# Mutating an antibody Fv against a PAS domain-containing protein

The target was a PAS domain-containing protein from Rhodospirillales.

Target sequence: MIGEQPKGGIYNIDGDHPCEREHLLIDLAYDSSRFKDILSLWTSLRTENALPTKSDFSPHAFNRSALPYLILIDVEHDPLRFRYRLTGTMAESIQNANLTGHYVDDQEPIKLRDLLQTDLEELVRSKTPQHVRLTFTNIAGYPRRLQILRLPLSKNDQESPGEVDHILVVVQFESGE

Starting Fv, numbered sequentially along each chain: VH: EVKLHQSGAELVNPGASVKISCKAPGYTISSILTEWVKQRPGHGLEWIGEIFLFSDSINYNEKFKDKATFTADTSSNTAYMQLSSLTSDDSAVYYCAKTNNIYWGQGTTVTVSS VL: DIELTQSPSSMYASLGERVTITCKASQDIKNELNWFQQKPGKSPKTLIYHANKLADGVPSRFSGSGSGQDYSLIISSLEFEDMGIYYCLQLHGKVLTFGGGTKLELK

Co-folded model of the target and the binder:
């Protein structure tokens, strides 16, 4: 059966782990080969009244080498919650765990959880991309330093046009990728 | 290191269907994109298509759109390909691949009897 | 569909020899090219991804180079276990396509 989370995770943690987040200018994301094409596509599809949908992002619309670095987050409303729907193989190394099916507001360490929840709530409110640098020690005890591009998506239902229902996340590890 | 595991060999009658599974046991290989490939002597390697769970989209090679059907079960990290209306031309080894074709399954031999 | 022309189709080489296998695409594929090895009766084993990145567990004698339409797989010093068939695969197009393969045999 699916067993335990990795050591140093939910089962072994008390207290805060240090976590630093820096807001980066979105224009700097165009300097990254991993972020550039995805951001350009998102920007080309955004209209005044609509966000891109997740179906706009087919495998051939990316450089496929980015796929291991993707995360898809489901956005639930009333109350606002964020759930990992899919994680790429390399993105799983952020926490050394597959977070699929888990909520952001339940994850460890607490300082990371709070930063992520705050930033995702702002993304939903603003409906604009985010580019951040994140430095922390993950639940397995490994140091992580990465850049993150976050892009809001919507299915654009008639009842809730432009409401964010998914978040596309792309990660780039700074220690060589 | 986690390897992909495919279901076992199939010996089937013409006109039947088979369903091949592809599982990544463990949690180190994402199911975000699964590719399916056919290999037989004299025809090289042929891409059948892919299932992309990010957008819930399925892309078939036009040659296989009426032959193959892809599904997936994210809770078990398993992708499936069903082949229908089997003929001798469908006798082949079928592979799955995941994570931009970095990880391959061991292959599933399908033999359609005459 | 993007065509891949792989050369040579077969070759003999001696232990310790430097081996180069080439793959030419019909259009720019932006380094979205993998190399894999297949031995008789065995599943494919990826050697190189994204044109020049070494897959986990692959010996460092393997390397990839190239860009645009022209790509190469290099084995710096051939070993006995390197016998088999080598394929390139492009992942840039809507339809994935494969090279015709290169059969590498010991001289």
């Amino acid at each position: 059966m699916i067993g335990e989370q990795p050591k140093g995770g939910i089962y072994n943690i008390d207290g805060d782990h240090p976590c630093e987040r820096e807001h980066l200018l979105i224009d700097l994301a165009y300097d990254s080969s991993r972020f550039k094409d995805i951001l350009s596509l998102w920007t080309s599809l955004r209209t005044e009244n609509a966000l891109p949908t997740k179906s706009d992002f087919s495998p051939h619309a990316f450089n496929r080498s980015a796929l291991p670095y993707l995360i898809l987050i489901d956005v639930e409303h009333d109350p606002l919650r964020f759930r990992y729907r899919l994680t790429g193989t390399m993105a799983e190394s952020i926490q050394n765990a597959n977070l699929t099916g888990h909520y952001v507001d339940d994850q460890e360490p607490i300082k990371l959880r709070d930063l992520l929840q705050t930033d995702l709530e702002e993304l939903v409110r603003s409906k604009t991309p985010q580019h951040v640098r994140l430095t922390f020690t993950n639940i397995a005890g490994y140091p992580r330093r990465l850049q993150i591009l976050r892009l809001p998506l919507s299915k654009n239902d008639q009842e809730s046009p432009g409401e964010v229902d998914h978040i596309l996340v792309v990660v780039q590890f700074e220690s060589g990728e | 290191e986690v390897k992909l595991h495919q279901s076992g060999a199939e010996l089937v009658n013409p006109g039947a269907s088979v369903k091949i599974s592809c599982k990544a046991p463990g949690y180190t290989i994402s199911s975000i994109l699964t590719e399916w490939v056919k290999q037989r002597p004299g025809h090289g390697l042929e891409w059948i298509g892919e299932i992309f769970l990010f957008s819930d989209s399925i892309n078939y090679n036009e040659k296989f759109k009426d032959k193959a059907t892809f599904t997936a079960d994210t809770s078990s990290n398993t992708a499936y390909m069903q082949l229908s209306s089997l003929t001798s031309d469908d006798s082949a080894v079928y592979y799955c691949a995941k994570t931009n074709n970095i990880y391959w399954g061991q292959g599933t031999t399908v033999t359609v009897s005459s | 569909d993007i065509e891949l022309t792989q050369s040579p189709s077969s070759m003999y080489a001696s232990l310790g020899e430097r081996v180069t296998i080439t793959c030419k695409a019909s259009q720019d594929i932006k380094n979205e090219l993998n190399w894999f090895q297949q031995k008789p009766g065995k599943s494919p084993k990826t050697l190189i991804y994204h044109a020049n990145k070494l897959a986990d567990g692959v010996p460092s004698r393997f390397s990839g180079s190239g860009s645009g339409q022209d790509y190469s797989l290099i084995i710096s010093s051939l070993e006995f276990e390197d016998m088999g068939i080598y394929y390139c695969l492009q992942l840039h197009g809507k339809v994935l396509t494969f090279g015709g393969g290169t059969k590498l045999e010991l001289k």

All structures and binding effects described here came from computation rather than measurement.

## 1. Light-chain K53R + L91F + K94S

In the starting design, light-chain Leu91 hydrogen-bonded through its backbone to target Arg64, light-chain Lys94 lay against target His60, and light-chain Lys53 had no steady contact. The predicted outcome of mutating all three was a decline in binding, so the starting design remained the running best.

Phe91 rested against Arg64 without the hydrogen bond, Ser94 only grazed His60 and Arg64, and Arg53 stayed unengaged. The lost bond and the shorter side chain at 94 were both plausible causes.

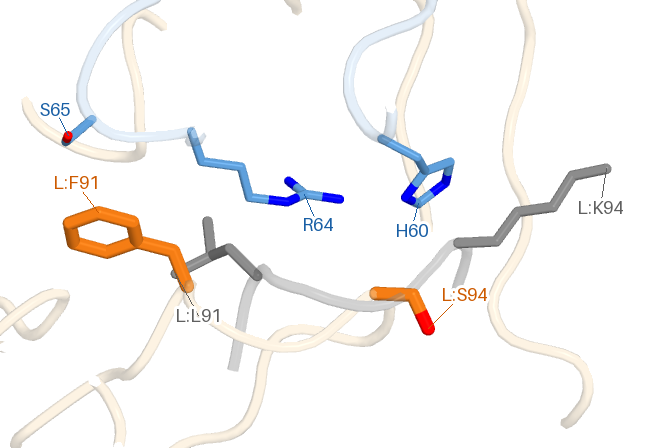
Light-chain L91F + K94S near target His60, Arg64 and Ser65, with old side chains in gray, new ones in orange and target residues in blue. The close-ups each come from a single predicted structure, whose polar contacts are dashed; only those that persist from model to model count as bonds in the text.

## 2. Heavy-chain I32L + S55A and light-chain L33F

Heavy-chain Ile32 touched target Leu70, heavy-chain Ser55 touched target Ser55, and light-chain Leu33 had no steady partner. The mutant was expected to bind more tightly and became the running best.

Leu32 met target Leu86 instead, Ala55 kept the serine's contact, and Phe33 remained off the interface. Heavy-chain Ser30 lost its backbone hydrogen bond to target Thr89. Leucine may have fitted the hydrophobic strand surface better, but no single mutation could be credited.

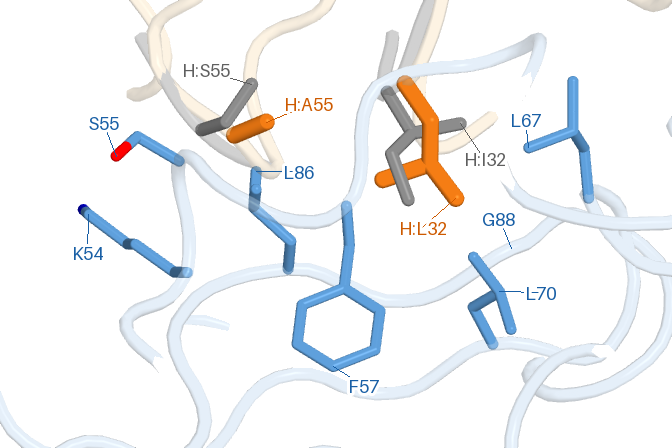
Heavy-chain I32L + S55A beside target Ser55, Leu70 and Leu86.

## 3. Heavy-chain L32I and light-chain N31K + F33L

This mutant reversed two of the preceding mutations and added a lysine. Heavy-chain Leu32 had touched target Leu86, while light-chain Asn31 and Phe33 had no steady contacts. Predicted binding suffered, and the running best stood.

Ile32 reached both target Leu70 and Leu86, and neither light-chain replacement engaged the target. Heavy-chain Phe54 gained target Lys54, while heavy-chain Asn100 lost target Arg64. These exchanges did not clearly explain the decline.

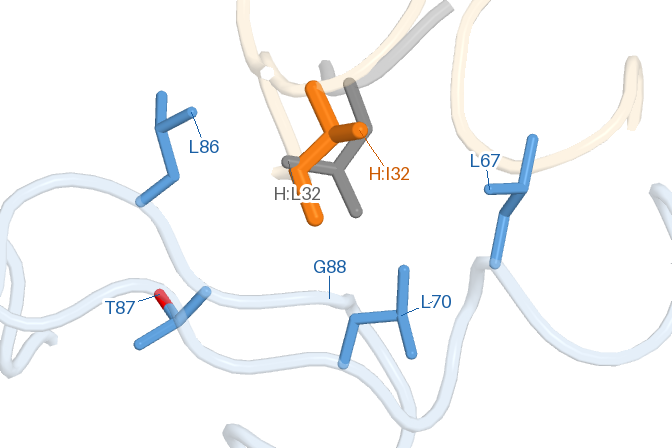
Heavy-chain L32I near target Leu67, Leu70 and Leu86.

## 4. Heavy-chain Y27P + F52Y

Heavy-chain Tyr27, in CDR-H1, had no steady contact in the running best. Heavy-chain Phe52, in CDR-H2, lay against target Ser58, Pro59, Phe62 and Leu67. In the model, the mutant associated far more readily, and both mutations were carried forward.

Tyr52 hydrogen-bonded to the backbone of target Phe57 and lay against that residue, Ser58, Pro59 and Leu67. Pro27 touched target Asn98, and heavy-chain Ser30 recovered its bond to target Thr89. The added hydroxyl probably anchored the ring to the target loop, although proline might also have helped by stiffening CDR-H1.

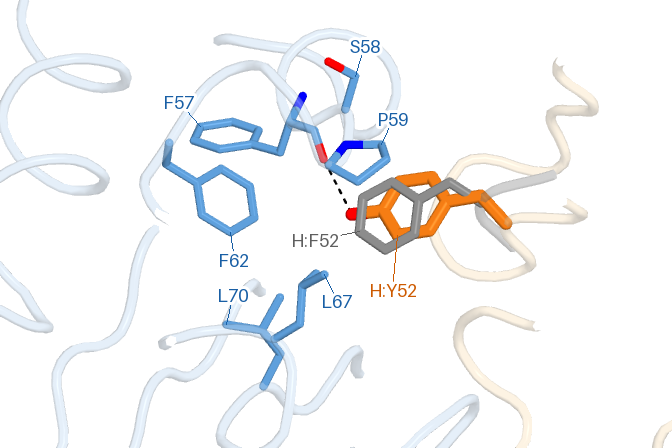
Heavy-chain F52Y against target Phe57, Ser58, Pro59 and Leu67.

## 5. Heavy-chain E35Q

Heavy-chain Glu35 formed a salt bridge with target Arg64. With glutamine in its place, the predicted interface became much weaker, and the mutation was dropped.

Gln35 made no steady contact. CDR-H3 also loosened: heavy-chain Thr99 lost target Pro68 and its hydrogen bond to target Thr89, and heavy-chain Asn100 lost its bond to the Arg64 backbone. Because glutamine is close to glutamate in size but neutral, the negative charge appeared to be what mattered.

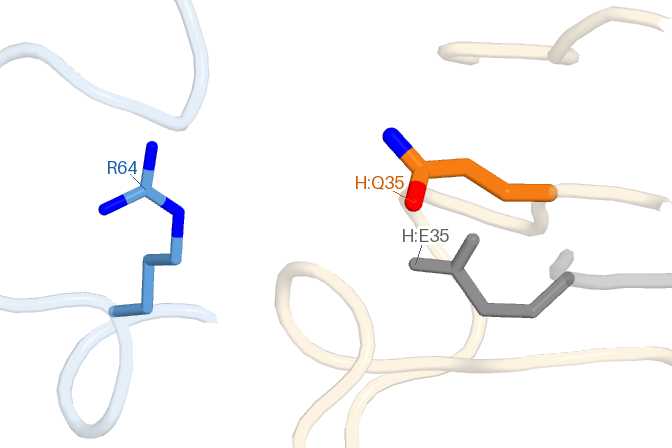
Heavy-chain E35Q beside target Arg64.

## 6. Heavy-chain Y52F

This mutation removed only the hydroxyl through which heavy-chain Tyr52 bonded to the backbone of target Phe57. The computed result was a large decline in binding, so tyrosine was retained.

Phe52 still met target Ser58, Pro59 and Leu67 but lost Phe57. Light-chain Lys30 also lost its backbone hydrogen bond to target Asn63. Since heavy-chain Pro27 was present in both designs, the comparison isolated the hydroxyl and suggested that it contributed substantially to the earlier gain.

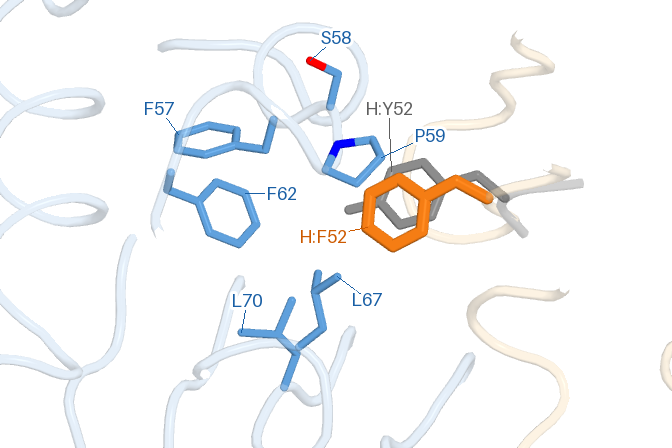
Heavy-chain Y52F near target Phe57, Ser58, Pro59 and Leu67.

## 7. Heavy-chain E35W + Y52Q + F54W

Heavy-chain Glu35 paired with target Arg64, heavy-chain Tyr52 held the loop at target Phe57, and heavy-chain Phe54 sat among target Lys54, Leu70, Leu72 and Leu168. Replacing all three was predicted to leave the Fv binding far less tightly, and the running best was kept.

The mutant could not be placed reliably on the target. Losing both the charge at 35 and the tyrosine at 52 may have been enough, so the effect of Trp54 remained unknown.

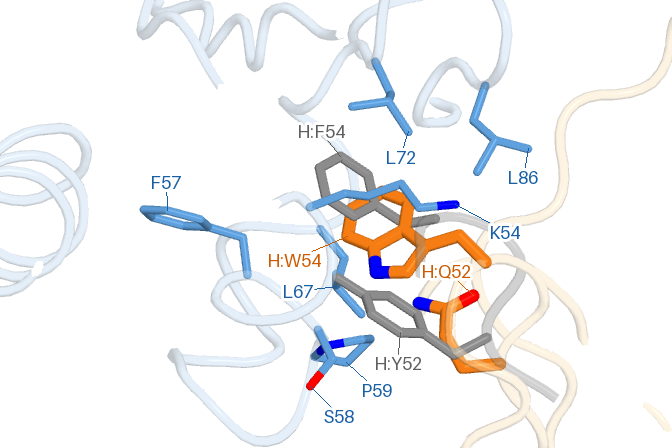
Heavy-chain Y52Q + F54W with target Lys54, Phe57, Pro59 and Leu72.

## 8. Heavy-chain N101F

Heavy-chain Asn101, in CDR-H3, had no steady contact with the target. With phenylalanine there, modelled binding improved, and the mutant became the running best.

Phe101 made no steady contact either. Elsewhere, light-chain Leu96 came against target Arg64, while light-chain Glu32 lost its packing against that residue. The contacts offered no direct explanation, though the ring may have steadied CDR-H3 or the pairing of the chains.

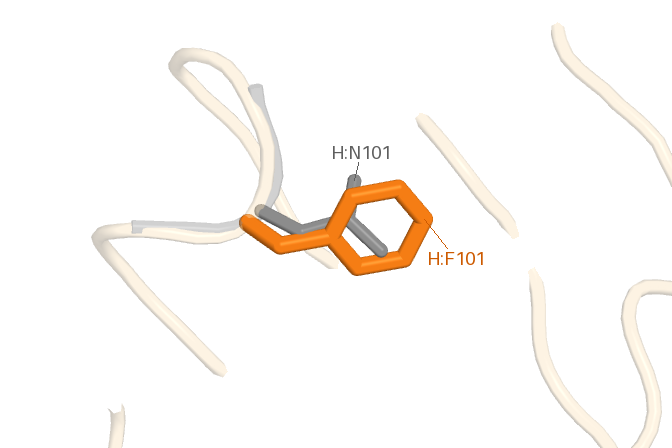
Heavy-chain N101F, with no target residue close enough to be drawn.

## 9. Heavy-chain L53M and light-chain L91Y + H92G

Heavy-chain Leu53 touched target Leu86. In CDR-L3, light-chain Leu91 lay against target Arg64 and bonded to it through the backbone, while light-chain His92 only brushed target His60. The mutant was computed to associate far less readily and was set aside.

Its position on the target was too uncertain for contacts to be read. A ring at 91 and a flexible glycine at 92 may have disturbed the loop beside Arg64, but Met53 could not be excluded as a cause.

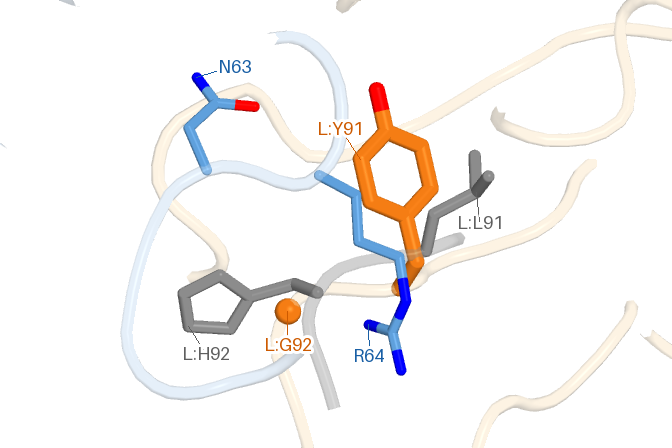
Light-chain L91Y + H92G near target Asn63 and Arg64.

## 10. Heavy-chain L53Y + F54L

Heavy-chain Leu53 rested on target Leu86, and heavy-chain Phe54 on target Lys54, Leu70, Leu72 and Leu168. Under these mutations the modelled interface became much weaker, leaving the running best unchanged.

Tyr53 kept Leu86, but Leu54 retained only Lys54, and heavy-chain Ser30 no longer lay against target Gly88 and Thr89. Leucine was probably too small to cover the target's leucine patch, although the bulkier Tyr53 may have shared the responsibility.

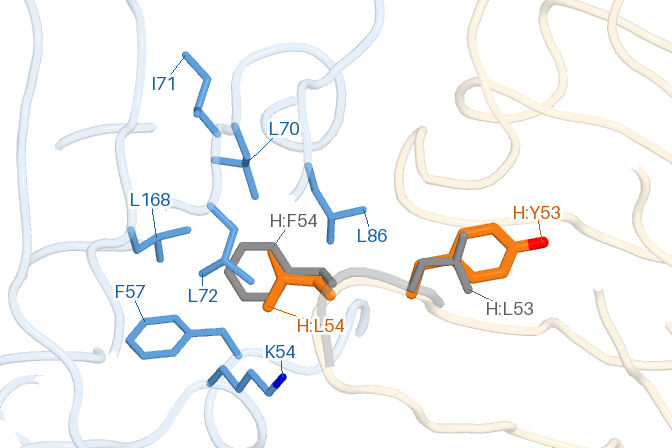
Heavy-chain L53Y + F54L near target Lys54, Leu70, Leu72, Leu86 and Leu168.

## 11. Heavy-chain Y52M and light-chain K94E

Heavy-chain Tyr52 bonded to the backbone of target Phe57, and light-chain Lys94 lay against target His60. The predicted effect of this pair was a large decline in binding, and neither mutation was kept.

Glu94 still touched His60. Met52 kept target Ser58, Pro59 and Leu67 but, like phenylalanine, lost Phe57 and the hydrogen bond. That loss was the likelier cause, though the charge reversal at 94 was not tested separately.

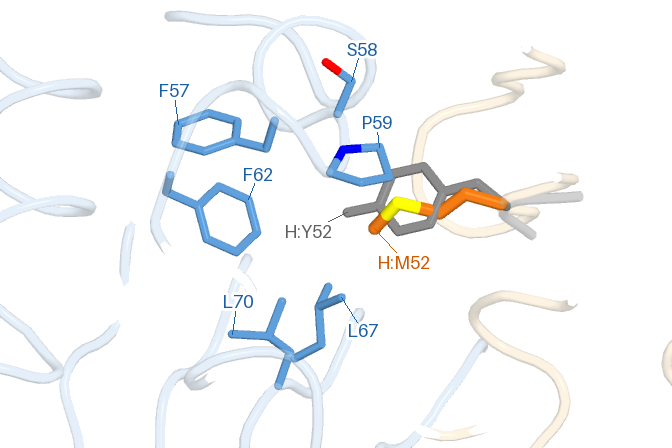
Heavy-chain Y52M beside target Phe57, Ser58, Pro59 and Leu67.

## 12. Light-chain L91F

Light-chain Leu91, which engaged target Arg64 with both side chain and backbone, was here mutated alone. The Fv was expected to bind far less tightly as a result, and leucine stayed.

The binder shifted on the target, and Phe91 met target His60 instead of Arg64. Heavy-chain Ser30 lost its hydrogen bonds to target Thr87 and Thr89, although the heavy-chain Pro27 backbone picked up Thr89. A ring seemed too bulky for this position, consistent with mutants 1 and 9.

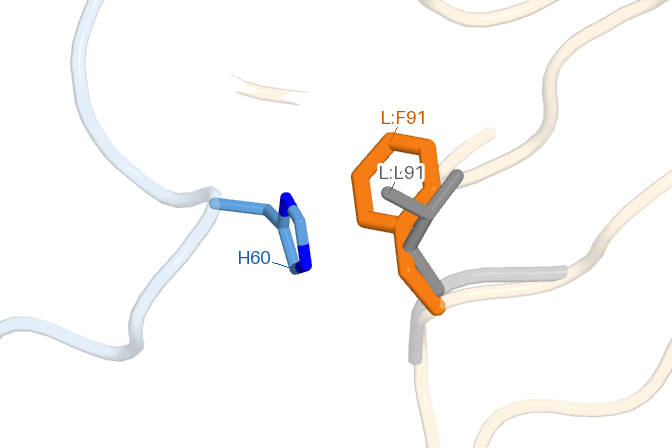
Light-chain L91F near target His60, with the old binder laid onto the new pose.

## 13. Heavy-chain F54E and light-chain K94R

Heavy-chain Phe54 covered target Leu70, Leu72 and Leu168 beside target Lys54, and light-chain Lys94 touched target His60. Predicted binding suffered greatly, so the running best was retained.

No dependable arrangement of the complex emerged. Lysine to arginine is conservative, so suspicion fell mainly on Glu54, which would have put a charge against a hydrophobic patch despite the nearby lysine.

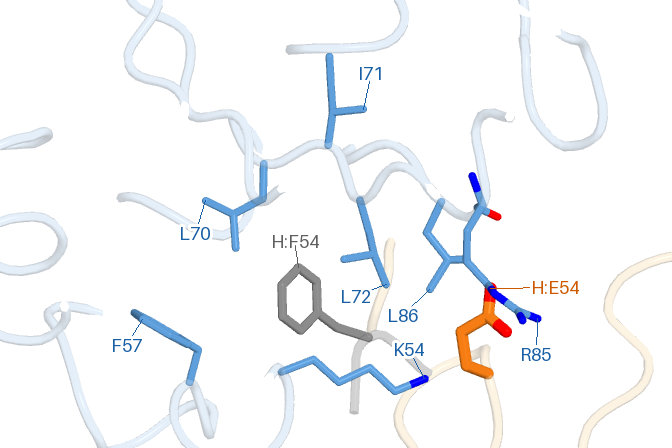
Heavy-chain F54E near target Lys54, Leu70 and Leu72, with the mutant laid onto the earlier design's pose.

## 14. Heavy-chain Y52T

Threonine replaced heavy-chain Tyr52, which spanned target Phe57, Ser58, Pro59 and Leu67 and bonded to the Phe57 backbone. In the model, the mutant associated far less readily and was not adopted.

Thr52 touched only Pro59. As with phenylalanine and methionine here, light-chain Lys30 lost its bond to target Asn63. A hydroxyl apparently helped only on a side chain long enough to reach the Phe57 backbone.

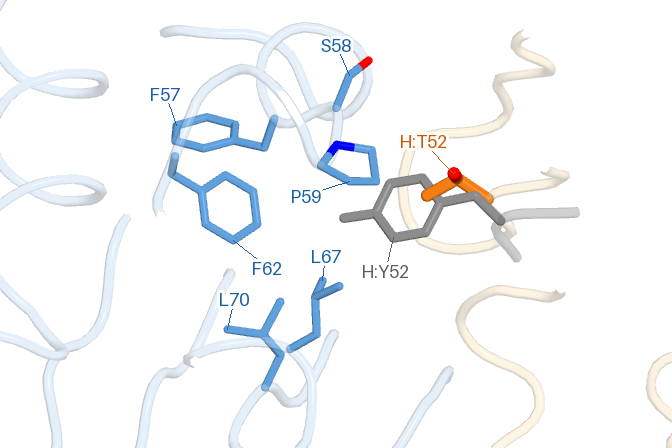
Heavy-chain Y52T near target Phe57, Ser58, Pro59 and Leu67.

## The best design and what the target favored

The overall best was mutant 8, carrying heavy-chain Y27P + I32L + F52Y + S55A + N101F and light-chain L33F. Its interface was modelled with confidence, and it was predicted to bind far better than the starting design.

Final sequence: VH: EVKLHQSGAELVNPGASVKISCKAPGPTISSLLTEWVKQRPGHGLEWIGEIYLFADSINYNEKFKDKATFTADTSSNTAYMQLSSLTSDDSAVYYCAKTNFIYWGQGTTVTVSS VL: DIELTQSPSSMYASLGERVTITCKASQDIKNEFNWFQQKPGKSPKTLIYHANKLADGVPSRFSGSGSGQDYSLIISSLEFEDMGIYYCLQLHGKVLTFGGGTKLELK

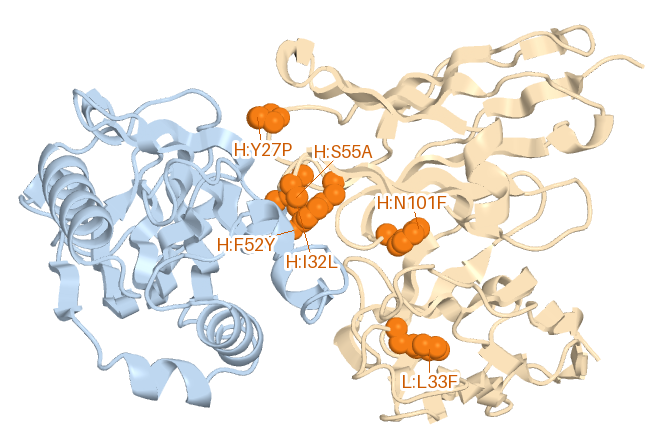
The whole final complex, with the target in pale blue, the binder in pale orange and side chains that differ from the start as orange spheres.

The predictions favored a binder that enclosed target Arg64, with heavy-chain Glu35 and Glu50 supplying salt bridges and heavy-chain Asn100 and light-chain Glu32, Leu91 and Leu96 surrounding it. They also favored tyrosine at heavy-chain 52, long enough to lie along the target loop and bond to the Phe57 backbone. The target's strand leucines appeared to suit hydrophobic partners, with heavy-chain Leu53 on Leu86 and heavy-chain Phe54 on Leu70, Leu72 and Leu168. Small polar residues, heavy-chain Ser30 and Thr99, hydrogen-bonded around target Thr89. Phenylalanine was preferred to asparagine at heavy-chain 101 despite making no steady contact.

The predictions argued against neutralizing heavy-chain Glu35, replacing heavy-chain Tyr52, or placing a ring at light-chain 91. A smaller or charged residue at heavy-chain 54 also looked unfavorable, although that evidence came only from combined mutations.